A protein surface that mixes charged side chains with patches of hydrocarbon poses a double problem: a partner must cover the nonpolar groups while compensating the polar ones for the water they lose. The site considered here, on an archaeal TrmB N-terminal domain-containing transcription regulator, was of this kind, with lysine, arginine and acidic residues lying among proline, valine and tyrosine.

Target sequence: MVEPQKILSGEATCRDIVKCMYRLSDFELAIYRKLVKQGPLRADDLAPVLKRDRSTVYRALQKLVAAGLAFRDTKSIERGGYYHVYAAVEPAQLKAKLHKCADDWFENMNGAIDDFDLA

Starting nanobody: QVQLVESGGGLVQAGGSLRLSCAASGFTSDIIAIRWYRQAPGKEREWVAAIFTSDSSTYYADSVKGRFTISRDNAKNTVYLQMNSLKPEDTAVYYCNVYYSDSSGRFRNYWGQGTQVTVSA

In silico complex, binder last:
Amino acid sequence: MVEPQKILSGEATCRDIVKCMYRLSDFELAIYRKLVKQGPLRADDLAPVLKRDRSTVYRALQKLVAAGLAFRDTKSIERGGYYHVYAAVEPAQLKAKLHKCADDWFENMNGAIDDFDLA
Amino acid sequence: QVQLVESGGGLVQAGGSLRLSCAASGFTSDIIAIRWYRQAPGKEREWVAAIFTSDSSTYYADSVKGRFTISRDNAKNTVYLQMNSLKPEDTAVYYCNVYYSDSSGRFRNYWGQGTQVTVSA
């Protein structure tokens, strides 16, 4: 967890800010970076590289999708069946989302301060 | 028997265009996708673009979206990367990659030898 004082002091990295804003673990952020660098991948492609079981990777991918940092596409197999690939949301779009989230967070905090009644 | 041949690389001025091709032959297994990667000196290999054979869907890295187009011809196992509005930072060895399903259903990769692209200022 990244404390607000660390962000305000300028000691926090972009990685710390992303983790704070989206409540992502280091593992989930590592998956996001892999998708950016390696392109669309299955959970089965990621699990060996990250040295984690498939279910743990799948859960992290679902969290990234729910947070809007990744999306899932379903592909068919010619012999029958299907599989899912996950792709990262573009880093430029991520930056824009983070700016909006930061603005919204500060606006909500300022609103709570304004609504505070000492009388 | 299995071959993956890249071509179309070369030297070009910034703002110019190149067309890379990747010809795949000898594959008896299902080709799932044909992909382009690149590696600049001193950097890790990074993904550029992909085209999936089942639905012809295309995917692009953010750094090339809008400038590069991946396509597949009627031969189905030849893929092109049209590279427009080239920048010096696009300088790299470009690798073709075949993502395929083997007879046991496991997904595998086959890599080409690479073709050099150099973009001068």

Each chain was numbered sequentially, without an antibody numbering scheme. All structures and outcomes were computed, and none was confirmed by experiment. Each variant was made from, and compared with, the best design so far, called the incumbent.

## Variant 1: position 103

The change of S to D at position 103, in CDR3, seemed to do nothing for predicted binding. Neither serine nor aspartate held a steady contact with the target, so the new charge apparently had no partner. The starting design remained the incumbent.

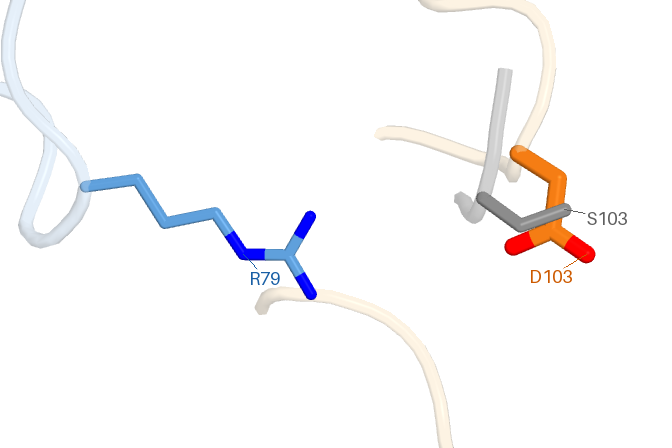
S to D at position 103, with the old side chain in gray, the new one in orange and target R79 in blue. Here and below, any dashes link polar atoms that lie close in one sampled model; the description keeps to bonds found in a majority of the models.

## Variant 2: positions 55 and 102

For D to V at position 55 with D to S at position 102, the predicted verdict was a greatly impaired binder. D55 in CDR2 had formed a salt bridge with target K75, whereas D102 in CDR3 had no regular partner. Valine cannot pair with a charge, a plausible cost, but the variant could not be placed reliably on the target and the two effects could not be separated. Neither substitution was kept.

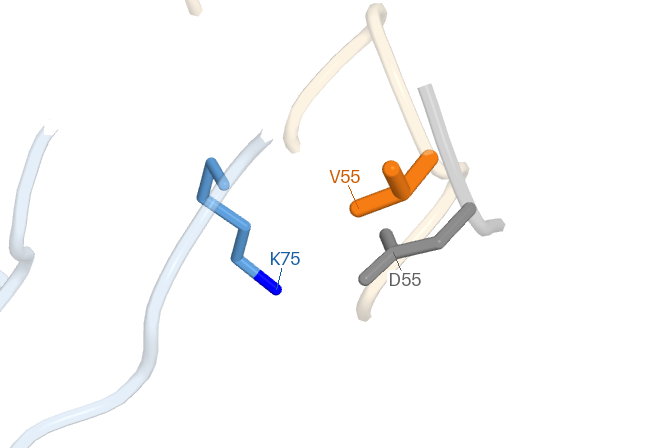
D to V at position 55, with target K75.

## Variant 3: positions 54 and 102

In terms of predicted binding, S to H at position 54 with D to E at position 102 made the nanobody inferior to the incumbent. S54 in CDR2 had only grazed target K75 and S76, and D102 had made no lasting contact. The larger histidine may have crowded that target strand, although the paired change and an uncertain binding geometry left this a conjecture. Both were dropped.

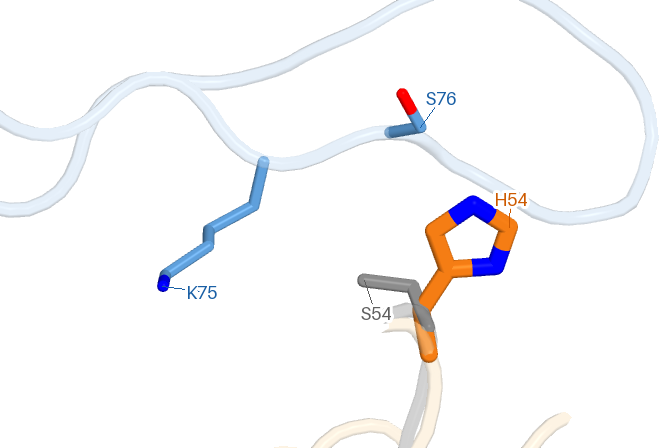
S to H at position 54, with target K75 and S76.

## Variant 4: positions 99 and 107

Changing Y to N at position 99 and F to Y at position 107 seemed to hurt predicted binding severely. In CDR3, Y99 had hydrogen-bonded to target R42 and D45 while resting against D45, and F107 had lain against target R42 and Y83. No dependable complex emerged, and the pair was discarded. Asparagine may have been too short to replace tyrosine, or the added hydroxyl at 107 may have fitted poorly.

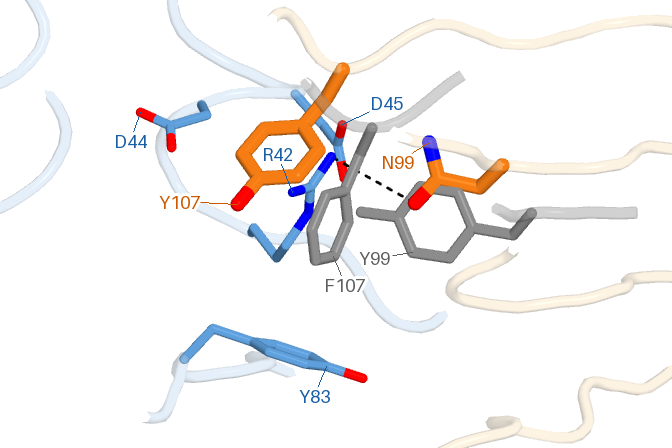
F to Y at position 107 and Y to N at position 99, with target R42, D44, D45 and Y83.

## Variant 5: position 52

The computed verdict on F to I at position 52 was a much poorer binder. The CDR2 phenylalanine had covered target P40, K75 and V85, whereas the isoleucine variant found no well-defined placement. Since both residues are nonpolar, the loss suggested that this patch needed the reach and flat face of the ring. F52 stayed.

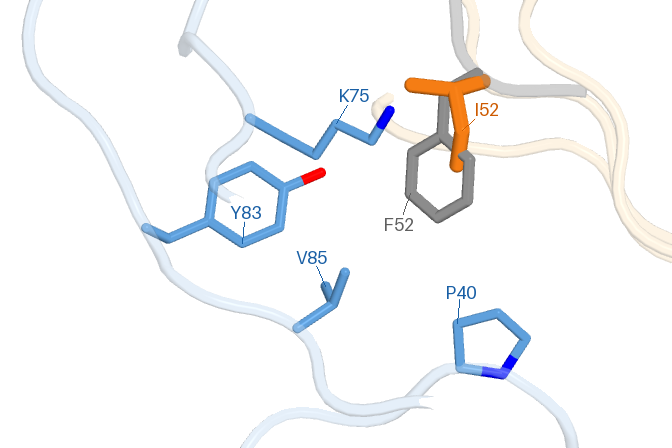
F to I at position 52, with target P40, K75, Y83 and V85.

## Variant 6: positions 55 and 107

For modelled binding, D to S at position 55 with F to G at position 107 left the nanobody below the incumbent. The salt bridge to target K75 vanished, as did the ring's packing against target R42 and Y83 and the hydrogen bond from binder Y99 to R42.

In exchange, the G107 backbone hydrogen-bonded to target D45, binder I32 and Y59 met target R42 and A87 respectively, and binder E44 paired with target K37. Binder D30 also no longer lay near the like charge of target E78. These gains apparently did not repay the losses, and the variant was set aside.

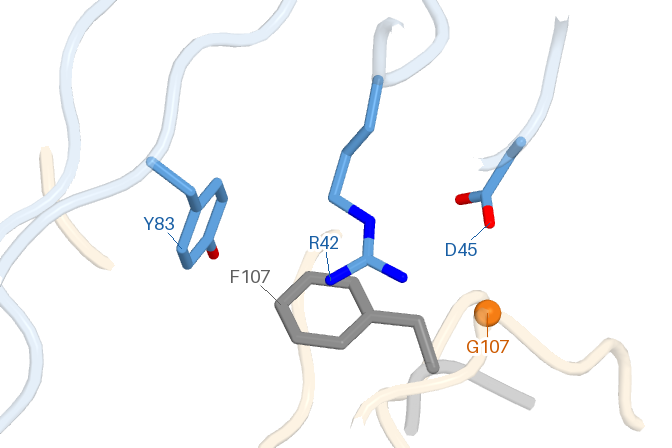
F to G at position 107, with target R42, D45 and Y83.

## Variant 7: position 103

Substituting S to Q at position 103 appeared to leave predicted binding about the same. Glutamine, like serine and aspartate, found no steady partner, suggesting a position tolerant of polar side chains. The incumbent stood.

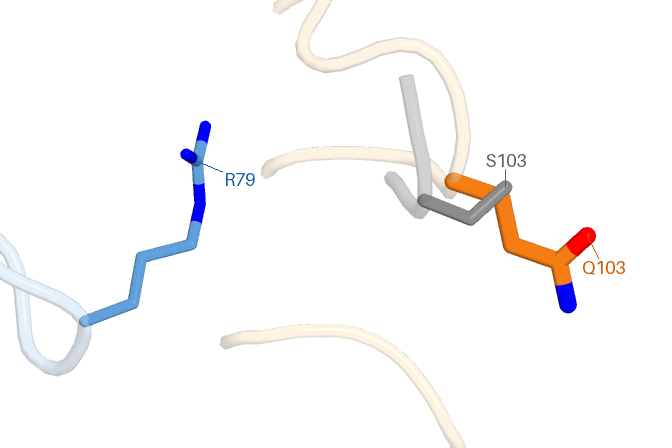
S to Q at position 103, with target R79.

## Variant 8: positions 30 and 99

D to R at position 30 with Y to L at position 99 gave, by prediction, a badly impaired binder. D30 in CDR1 had sat near target E78, so arginine might have relieved a repulsion. Leucine, however, could not reproduce the hydrogen bonds from Y99 to target R42 and D45. The complex was too uncertain to show whether the charge reversal offered anything, and neither change was retained.

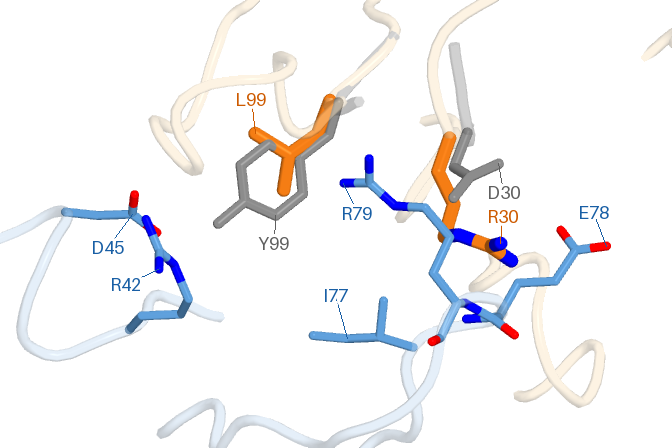
Y to L at position 99 and D to R at position 30, laid onto the earlier design's pose, with target R42, D45, I77, E78 and R79.

## Variant 9: position 105

In expected binding, G to D at position 105 put the nanobody on par with the incumbent. The CDR3 glycine had brushed target R79, and aspartate formed a salt bridge with it. An ion pair on a loop may return little more than the cost of displacing water from its charges. Glycine was kept.

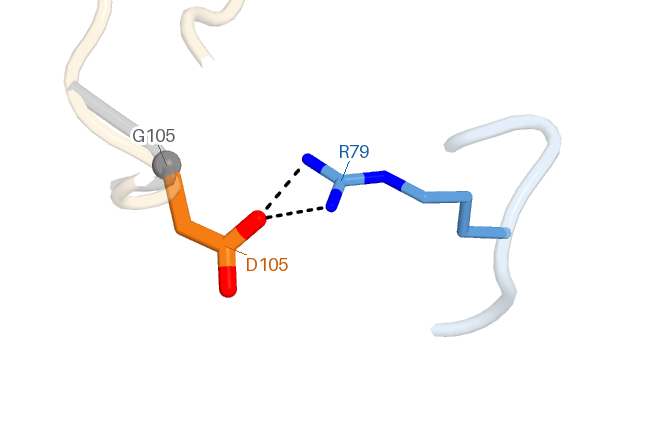
G to D at position 105, with target R79.

## Variant 10: position 54

The change of S to Y at position 54 seemed to do great harm to predicted binding. Serine's light touch on target K75 and S76 gave way to a complex with no reliable arrangement. Together with the histidine variant, this suggested that there was little room for a ring here. S54 remained.

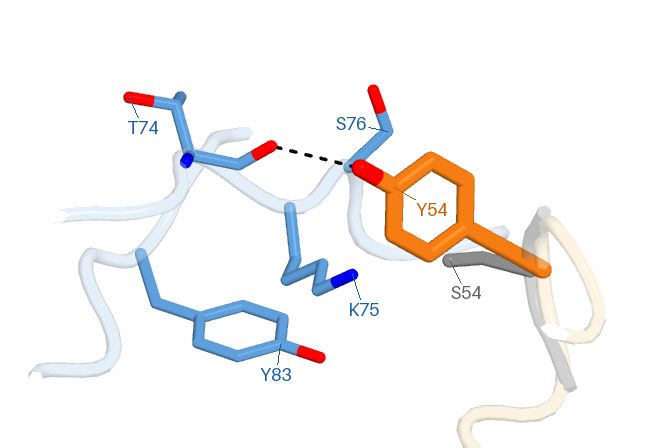
S to Y at position 54, with target T74, K75, S76 and Y83.

## Variant 11: position 99

For Y to G at position 99, the verdict was a far weaker predicted binder. Glycine removed the side chain that had engaged target R42 and D45, and the nanobody's placement became doubtful. This single substitution showed that losing Y99 could have sufficed to explain the earlier paired results involving it. Tyrosine was retained.

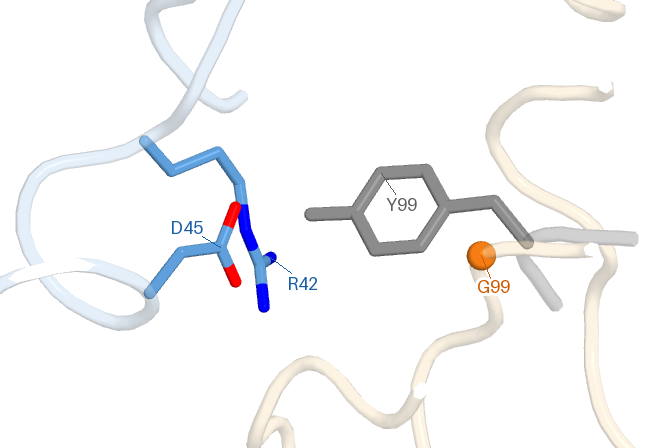
Y to G at position 99, with target R42 and D45.

## Variant 12: positions 35 and 103

In terms of predicted binding, R to Y at position 35 with S to E at position 103 made the nanobody superior to the incumbent. R35 in CDR1 had scarcely reached target P40, whereas tyrosine hydrogen-bonded to its backbone. E103, like the serine, had no steady contact. The contacts pointed toward Y35, but neither substitution was tested alone, and both passed into the new incumbent.

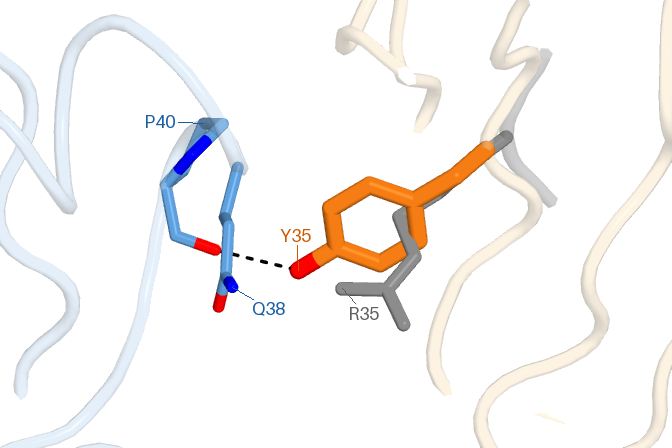
R to Y at position 35, with target Q38 and P40.

## Variant 13: position 52

Changing F to Y at position 52 appeared to damage modelled binding heavily. Only a hydroxyl was added to the ring that had rested on target P40, K75 and V85, yet no trustworthy complex resulted. The hydroxyl may have lacked space or a polar partner. Read with the isoleucine result, this implied a patch selective for the shape of phenylalanine, which was kept.

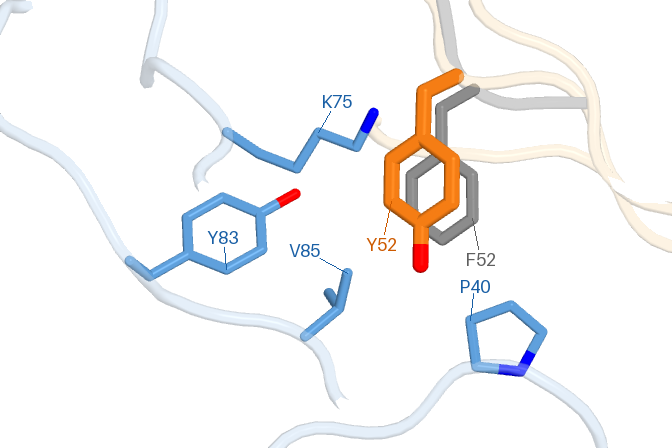
F to Y at position 52, with target P40, K75, Y83 and V85.

## Variant 14: positions 52 and 59

The prediction for F to G at position 52 with Y to A at position 59 was a severely impaired binder. Besides the F52 packing, CDR2 lost a tyrosine that had lain against target P40 and K75 and hydrogen-bonded to D73 and K75. The binding geometry was unresolved, and the variant was rejected. Given the sensitivity of position 52, the share owed to Y59 was unknown.

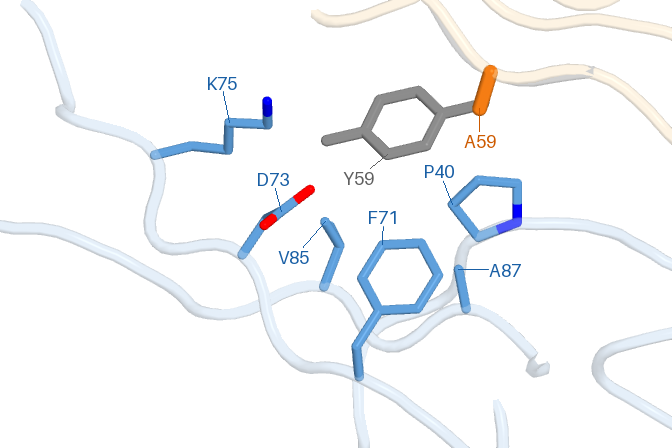
Y to A at position 59, laid onto the earlier design's pose, with target P40, F71, D73, K75, V85 and A87.

## Variant 15: position 101

In computed binding, S to L at position 101 raised the nanobody above the incumbent. The CDR3 serine had made no consistent contact. Leucine lightly touched target I77 and R79, and binder D102 gained a backbone hydrogen bond with R79. The benefit may have come from both nonpolar contact and a better-seated loop. This variant became the incumbent.

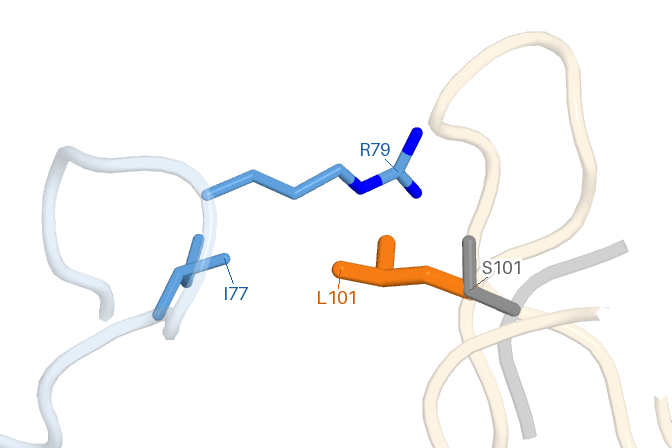
S to L at position 101, with target I77 and R79.

## Variant 16: position 55

The change of D to E at position 55 seemed to hurt predicted binding. Aspartate had both packed against target K75 and formed a salt bridge with it, while glutamate merely skimmed K75 and S76. The charge was unchanged, so the extra methylene probably carried the carboxylate out of position. D55 stayed.

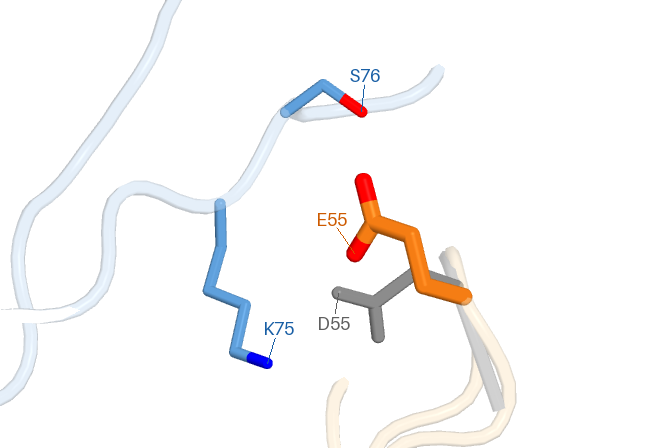
D to E at position 55, with target K75 and S76.

## Variant 17: positions 50 and 57

For A to R at position 50 with S to A at position 57, the modelled verdict was a greatly weakened binder. In CDR2, A50 had just reached target P40, and S57 had hydrogen-bonded to target K75. Arginine may have crowded the interface, and alanine lacked the bonding hydroxyl, but the variant had no credible placement from which to judge either effect. Both were discarded.

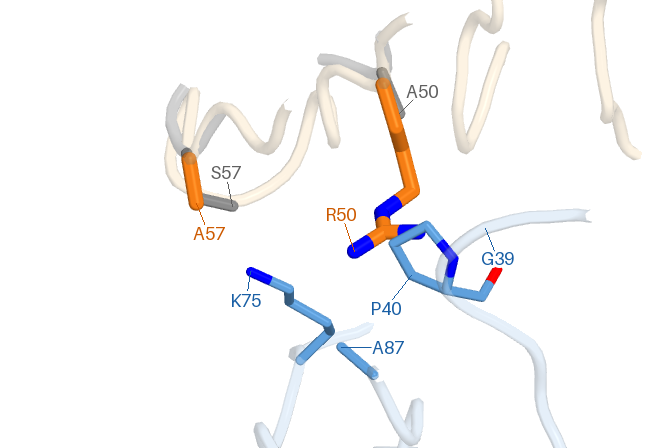
A to R at position 50 and S to A at position 57, laid onto the earlier design's pose, with target G39, P40, K75 and A87.

## Variant 18: position 32

As to binding the target, I to L at position 32 was predicted to make the nanobody better than the incumbent. Both isomers packed from CDR1 against target Y83, but with leucine, binder F52 also reached Y83 and binder L101 settled against target I77. Moving the branch point presumably let these neighbours fit more closely. The substitution was adopted.

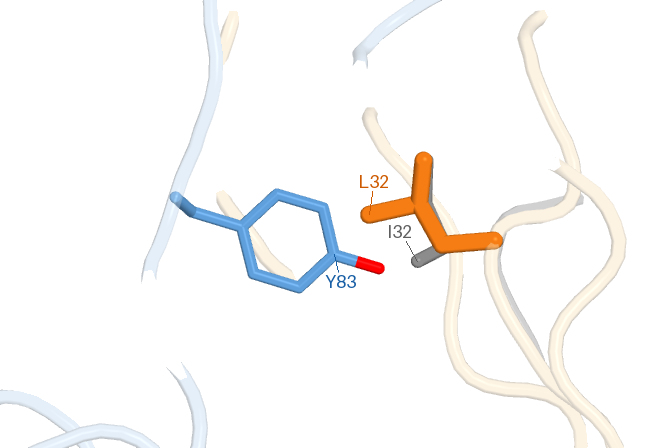
I to L at position 32, with target Y83.

## The resulting design

The best design overall combined I to L at position 32, R to Y at position 35, S to L at position 101 and S to E at position 103. Its predicted binding was far better than that of the start, and its interface was modelled with confidence.

Final sequence: QVQLVESGGGLVQAGGSLRLSCAASGFTSDILAIYWYRQAPGKEREWVAAIFTSDSSTYYADSVKGRFTISRDNAKNTVYLQMNSLKPEDTAVYYCNVYYLDESGRFRNYWGQGTQVTVSA

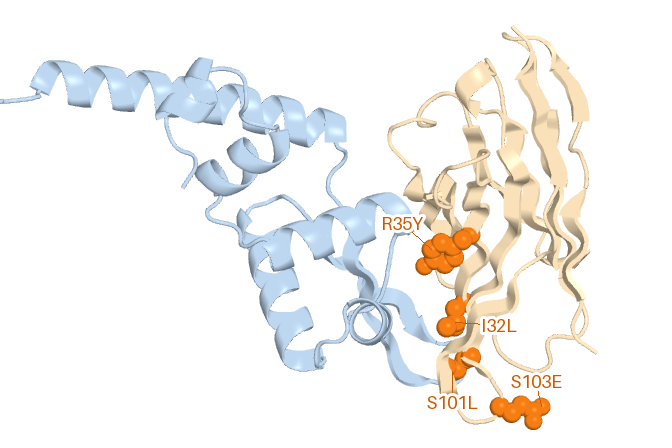
The whole final complex, with the target in pale blue, the binder in pale orange and the side chains that differ from the start as orange spheres.

## What the site favored

The predictions favored an aromatic core with precisely placed polar groups. On the binder, position 52 called for phenylalanine against target P40, K75, Y83 and V85, position 99 for tyrosine bonding to target R42 and D45, and position 55 for the short acid aspartate beside target K75. Binder Y35, S57, Y59 and F107 added hydrogen bonds or packing, although none was varied alone. Framework residues Y37, E46 and W47 met the target stretch from K37 to P40, and binder K65 paired with target E90, but their importance went untested.

Around that core, the predictions preferred leucine at binder positions 32 and 101, against target Y83 and I77 respectively. Added negative charge at 103 or 105 brought no evident benefit by itself. The changes to avoid were reshaping F52, removing the Y99 side chain, lengthening D55 and placing a bulky residue at 54 or, less certainly, at 50.